The target is an HTH crp-type domain-containing protein from Bacillota.

Target sequence: MDDKMHELEIRIQKLTQVHATDRVRQLISLLIKDIGEKTDASTIRIPCPLTTTDLARMAGTSRETVSHVLQKYKASGKLMIESKIITITDPAFFMR

Starting minibinder sequence: PSAYMRRFARRARRWFRENGISRRRARRPLSFLLRILLAAAGNGPFPGAEDDEFEDFLDDLLQ

All the structures and binding outcomes here come from computation, and none has been measured.

Q: Is binding diminished when we change the binder's F to A at position 32?

A: Yes, predicted binding is diminished. F32, on the binder's second helix, rests against the target's L8, L30, L31, D34 and I35. Alanine probably leaves this largely hydrophobic patch uncovered, and the variant has no reliable bound pose. We keep the starting design.

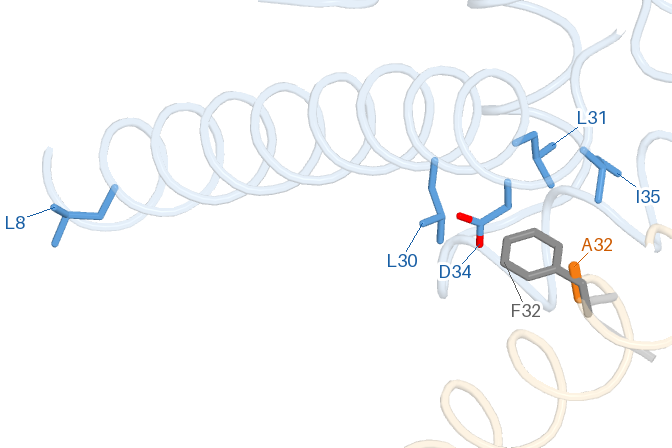
F to A at position 32, with the old side chain gray, the new one orange, and target L8, L30, L31, D34 and I35 blue. Throughout, dashed lines are the polar contacts of just the one model drawn; the text follows the consensus of the predictions, so the two can differ.

Q: Does a variant with P to Y at position 29, I to Y at 36 and E to Q at 55 outperform the starting design?

A: Yes, it is predicted to, and it becomes the best design so far. On the second helix, Y29 keeps proline's contact with target I35, reaches P47 and hydrogen bonds to E37. Binder Y36 stays on target M58 and trades I12 for L8, L15, L27 and L30, while binder F32 and L33 give up some leucine contacts. Position 55, on the third helix, has no lasting contact, so the tyrosines are the likelier contributors.

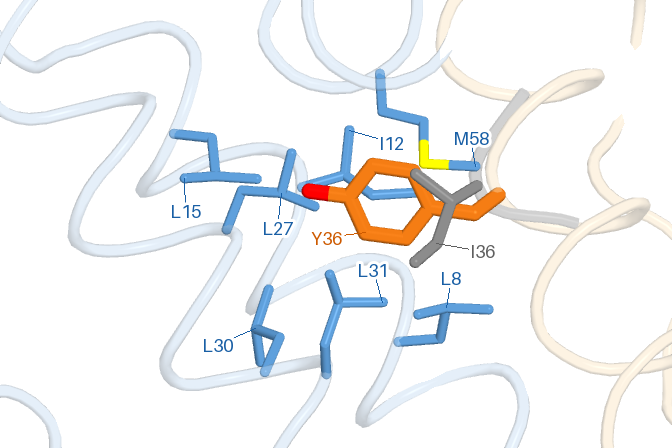
I to Y at position 36, among target residues including I12, L27, L30 and M58.

Q: If we change L to M at position 37, do we lose affinity?

A: No, we gain predicted affinity, and M37 is carried forward. Leucine at this second-helix site touches only target M58, whereas methionine also reaches D54 and R57. Its longer, flexible chain may suit this border between hydrophobic and charged surface. Binder Y4 also gains contact with target T53 and a hydrogen bond to the D54 backbone, and binder Y36 now meets target D34.

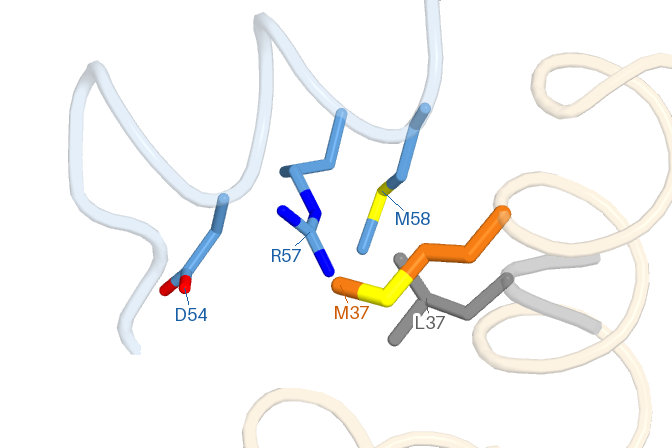
L to M at position 37, beside target D54, R57 and M58.

Q: What would you expect from Y to D at position 4, Y to M at 29 and L to W at 33?

A: Expect much weaker binding, with no dependable pose. In the best design so far, Y4 and Y29 hydrogen bond to target D54 and E37 respectively, and binder L33 fits against target I35, C48 and M58. Aspartate could repel D54, methionine lacks a hydroxyl, and tryptophan may be too bulky, but these effects can't be separated.

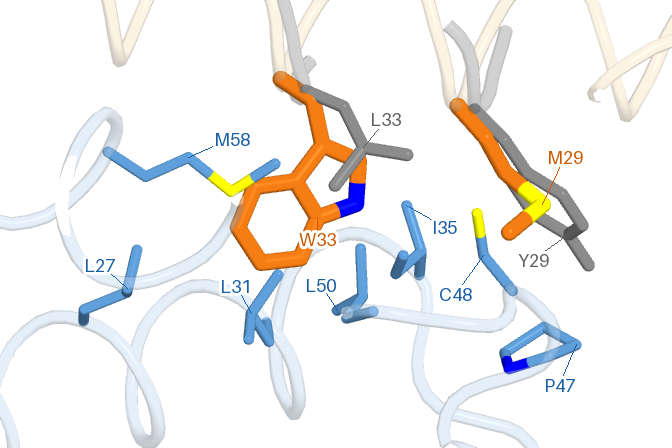
L to W at position 33 and Y to M at 29, overlaid on the earlier pose near target I35, P47, C48 and M58.

Q: Rank F to W at position 8 against the best design so far: which binds more strongly?

A: The best design so far, by a wide predicted margin. F8, on the first helix, lies against target L50, D54 and M58. Tryptophan keeps L50 but leaves the others for C48. Binder Y36 also loses the hydrogen bonds it has by now formed with target D34 and the L30 backbone, suggesting that the larger ring disturbs the fit beyond its own site.

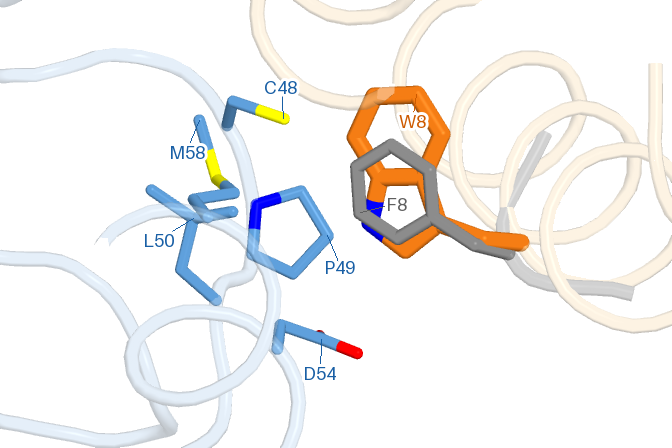
F to W at position 8, with target C48, P49, L50, D54 and M58.

Q: Does combining Y to H at position 4, Y to N at 29 and Y to L at 36 favor binding or disfavor it?

A: It strongly disfavors binding in the model. H4 preserves most of tyrosine's contacts, but N29 loses target P47 and E37. L36 touches only target M58, giving up L27, L30, L31 and D34. The losses at 29 and 36 look the likelier causes, though binder R11 also ends up near the similarly charged K84 of the target.

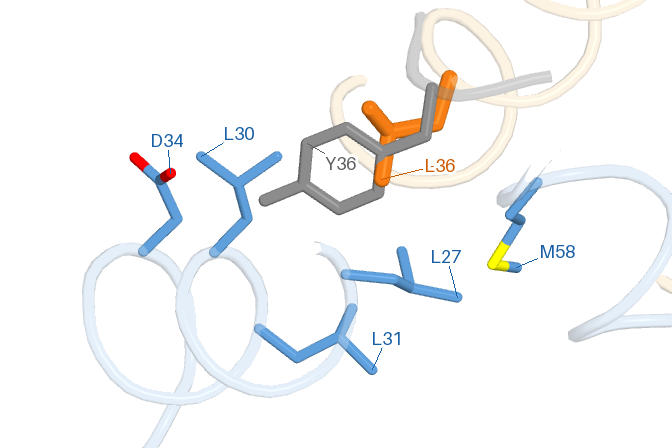
Y to L at position 36, with target L27, L30, L31, D34 and M58.

Q: Is binding diminished in the variant with M to L at position 5?

A: Yes, the prediction is weaker. Neither residue at this first-helix position holds a contact with the target, yet nearby binder F8 loses touch with target M58. The effect may be indirect, through how the helix sits.

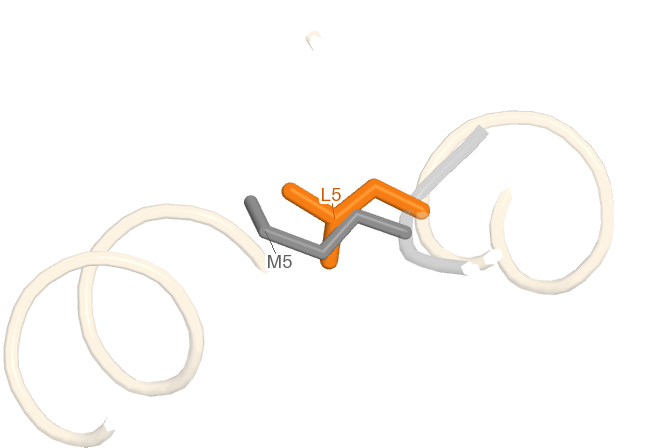
M to L at position 5, with no target residue close enough to draw.

Q: Does a variant with Y to Q at position 4, Y to V at 29 and F to Y at 32 outperform the best design so far?

A: No, it is predicted to underperform badly. Q4 hydrogen bonds to target R57 but lets go of T53 and D54, and V29 exchanges target P47 and E37 for C48. Y32 adds a hydrogen bond to target D34, while binder Y36 loses its bond to the target's L30 backbone. The new hydrogen bonds apparently don't repay what is lost.

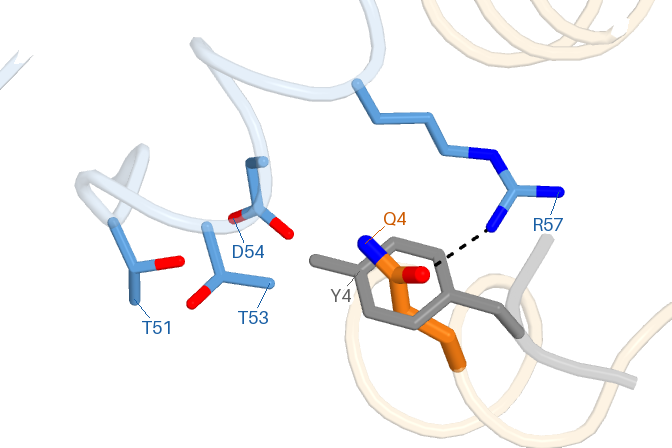
Y to Q at position 4, near target T51, T53, D54 and R57.

Q: If we change F to Q at position 16, R to E at 25 and F to L at 32, do we lose affinity?

A: Yes, computed affinity falls sharply. Position 16 loses target C48, position 25 loses its salt bridge to target E37, and position 32 loses target I35. Hydrophobic contact and a favorable charge pair disappear together, and either could matter.

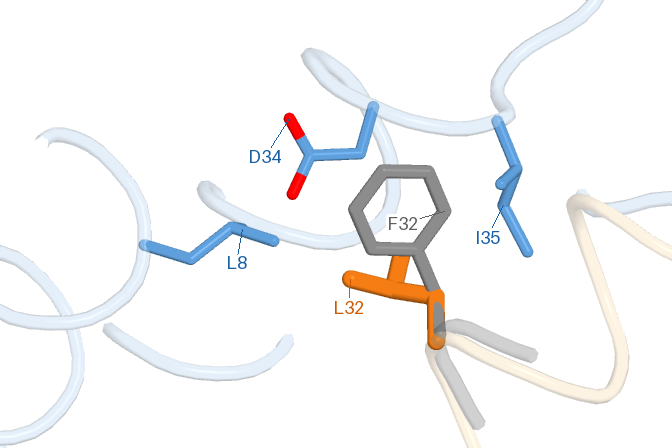
F to L at position 32, with the old binder overlaid on the new pose near target L8, D34 and I35.

Q: What would you expect from F to L at position 57?

A: Expect roughly unchanged binding. This third-helix position makes no persistent target contact with either side chain, which may be why it tolerates the change. We keep F57.

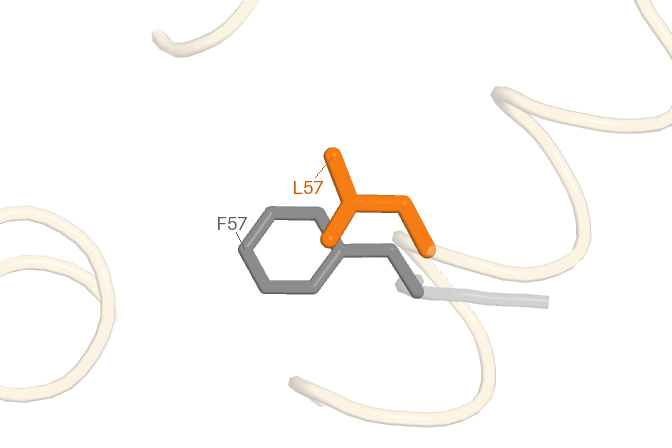
F to L at position 57, with no target residue in drawing range.

Q: Rank a variant with F to L at position 8, W to F at 15 and A to M at 40 against the best design so far: which binds more strongly?

A: The best design so far is predicted to bind far more strongly. L8 merely grazes target D54 and loses L50 and M58. F15 keeps target P49 and I85 but no longer spans P47 and C48, and M40 only brushes target M58 and G60. Shrinking the first helix's aromatic residues plausibly hurts, though position 40 may contribute too.

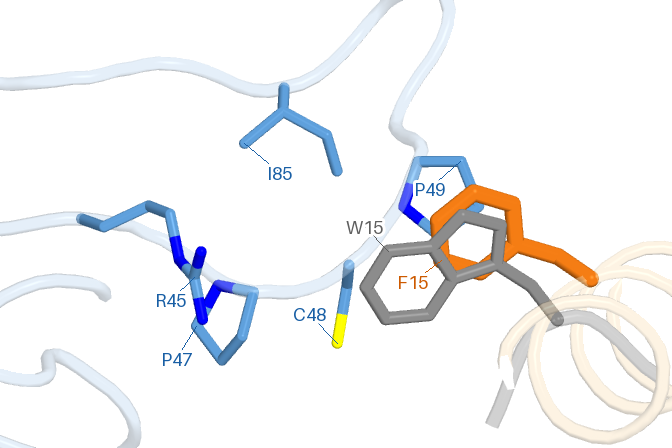
W to F at position 15, with target R45, P47, C48, P49 and I85.

Q: Does G to A at position 48 favor binding or disfavor it?

A: Neither, it seems from the prediction. This binder loop residue has no regular partner on the target either way. Binder A40 loses contact with target M58 at no evident cost, and we keep the glycine.

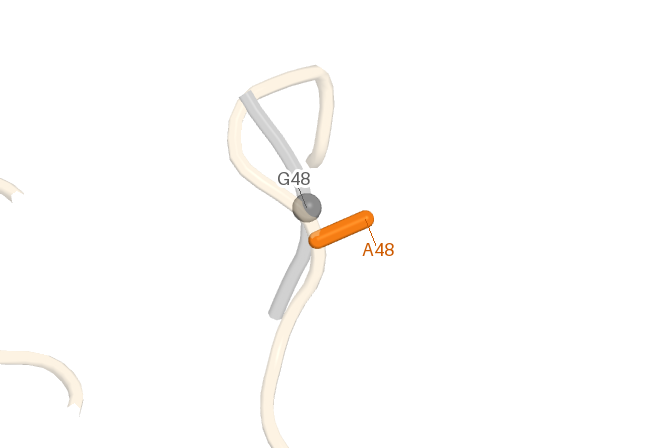
G to A at position 48, with no target residue near enough to show.

Q: Is binding diminished by Y to F at position 29?

A: Yes, modelled binding is greatly diminished. The ring still lies against target I35 and P47, but without the hydroxyl there is no hydrogen bond to E37. Binder Y36 also loses some packing against target D34. Since only the hydroxyl is removed, this is good evidence that its bond to E37 matters.

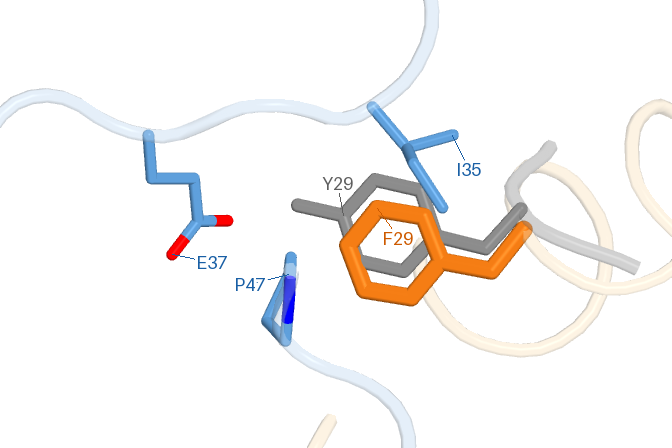
Y to F at position 29, beside target I35, E37 and P47.

Q: Does the variant with W to K at position 15 outperform the best design so far?

A: No, it is predicted to fall far short, and it can't be placed on the target with confidence. Binder W15 covers target P47, C48, P49 and I85. A narrow, charged lysine is probably a poor substitute for a broad ring on that nonpolar surface.

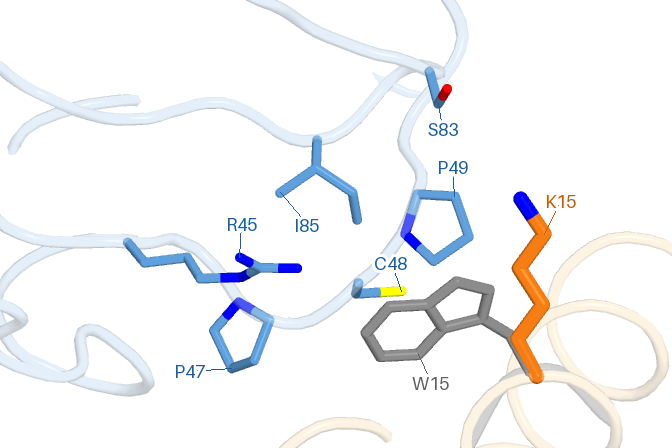
W to K at position 15, overlaid on the earlier pose near target P47, C48, P49 and I85.

Q: If we change Y to P at position 29, Y to I at 36 and M to L at 37, do we lose affinity?

A: Yes, predicted affinity drops steeply. Restoring these starting residues removes the hydrogen bonds to target E37, D34 and the L30 backbone, along with position 37's reach to target D54 and R57. Binder Q55 is still present, so it seems unable to sustain the earlier gains alone.

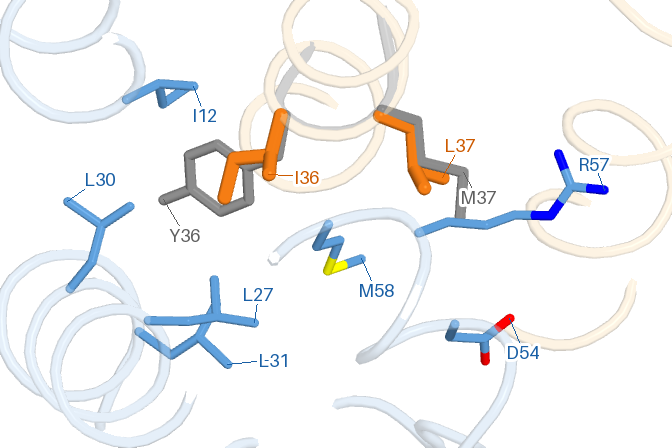
Y to I at position 36 and M to L at 37, with the old binder overlaid on the new pose near target L27, L30, D54, R57 and M58.

Q: What would you expect from Y to F at position 29, F to W at 32 and M to L at 37?

A: Expect much weaker binding, and no trustworthy pose. F29 and L37 have each already fared worse than the residues they replace here. Tryptophan might also crowd target D34 and I35, where binder F32 sits, but its own effect is unknown.

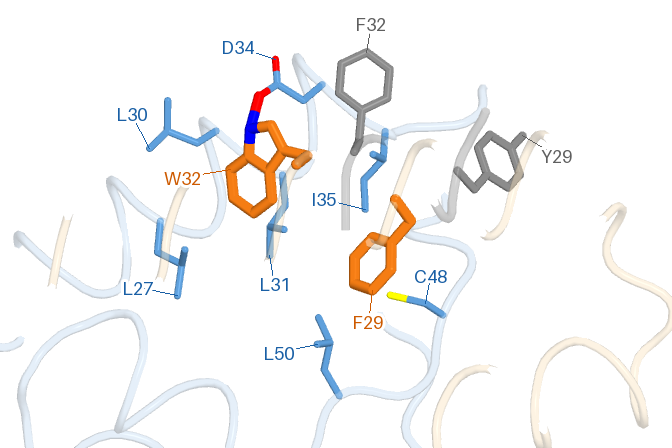
F to W at position 32 and Y to F at 29, with target residues including L30, L31, D34 and I35.

Q: Rank a variant with L to I at position 34, E to D at 50 and D to P at 52 against the best design so far: which binds more strongly?

A: The variant appears stronger in the prediction, and all three changes are carried forward. They sit in the second helix, a loop and the third helix respectively, and none touches the target consistently, before or after. Binder M37 even loses contact with target D54, so the contacts don't explain the gain. An effect on the binder's own fold is possible.

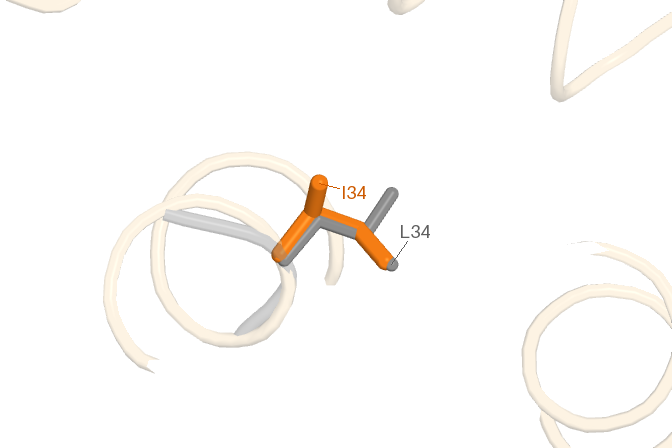
L to I at position 34, with no target residue close enough to appear.

Q: Does combining F to E at position 8, Y to M at 29 and A to Y at 40 favor binding or disfavor it?

A: It heavily disfavors predicted binding, leaving no convincing pose. Glutamate puts a negative charge where binder F8 meets target L50, M58 and the acidic D54. Methionine can't replace tyrosine's bond to target E37, and a large ring at 40 may not fit beside target M58. Any of these could be responsible.

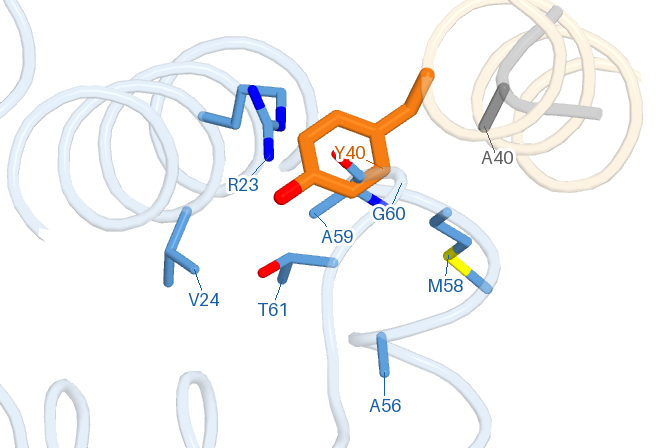
A to Y at position 40, overlaid on the earlier pose near target M58, A59 and G60.

Q: Is binding diminished by D to E at position 60?

A: No, predicted binding is about the same. The change preserves the charge at a third-helix site with no sustained target contact, and we keep D60.

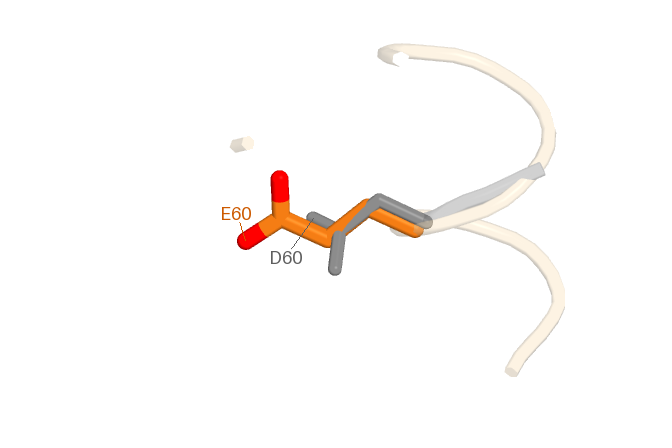
D to E at position 60, with no target residue near enough to draw.

The best design overall combines P to Y at position 29, L to I at 34, I to Y at 36, L to M at 37, E to D at 50, D to P at 52 and E to Q at 55. It is predicted to bind far better than the starting design, with a confidently modelled interface.

Final sequence: PSAYMRRFARRARRWFRENGISRRRARRYLSFLIRYMLAAAGNGPFPGADDPEFQDFLDDLLQ

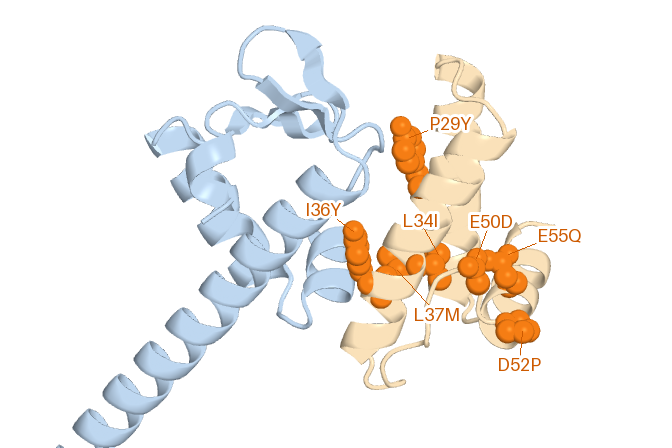
The final complex, with the target pale blue, the binder pale orange and the side chains that differ from the start as orange spheres.

Against this target, the predictions favor a binder whose first two helices cover hydrophobic surface while bonding to the acidic residues beside it. On the first helix, that means Y4 and R11 pairing with target D54, a phenylalanine at 8 against target L50 and M58, and a broad tryptophan at 15 over target P47 to P49 and I85. Binder F16 adds contact with target C48.

On the second helix, they favor tyrosine at 29, with its hydroxyl reaching target E37, and a flexible methionine at 37 beside target R57 and M58. Tyrosine also looks preferable at 36, where it lies against target leucines and bonds to D34 and the L30 backbone, though it is only ever changed alongside other residues. Binder F32 and L33 cover target I35, and binder R25 supplies a positive partner for target E37.

The changes to avoid most clearly, according to the predictions, are removing the hydroxyl at 29, enlarging the ring at 8, putting lysine at 15 and cutting 32 down to alanine. Positions away from the interface are often more forgiving, but leucine at 5 is disfavored despite having no lasting target contact of its own.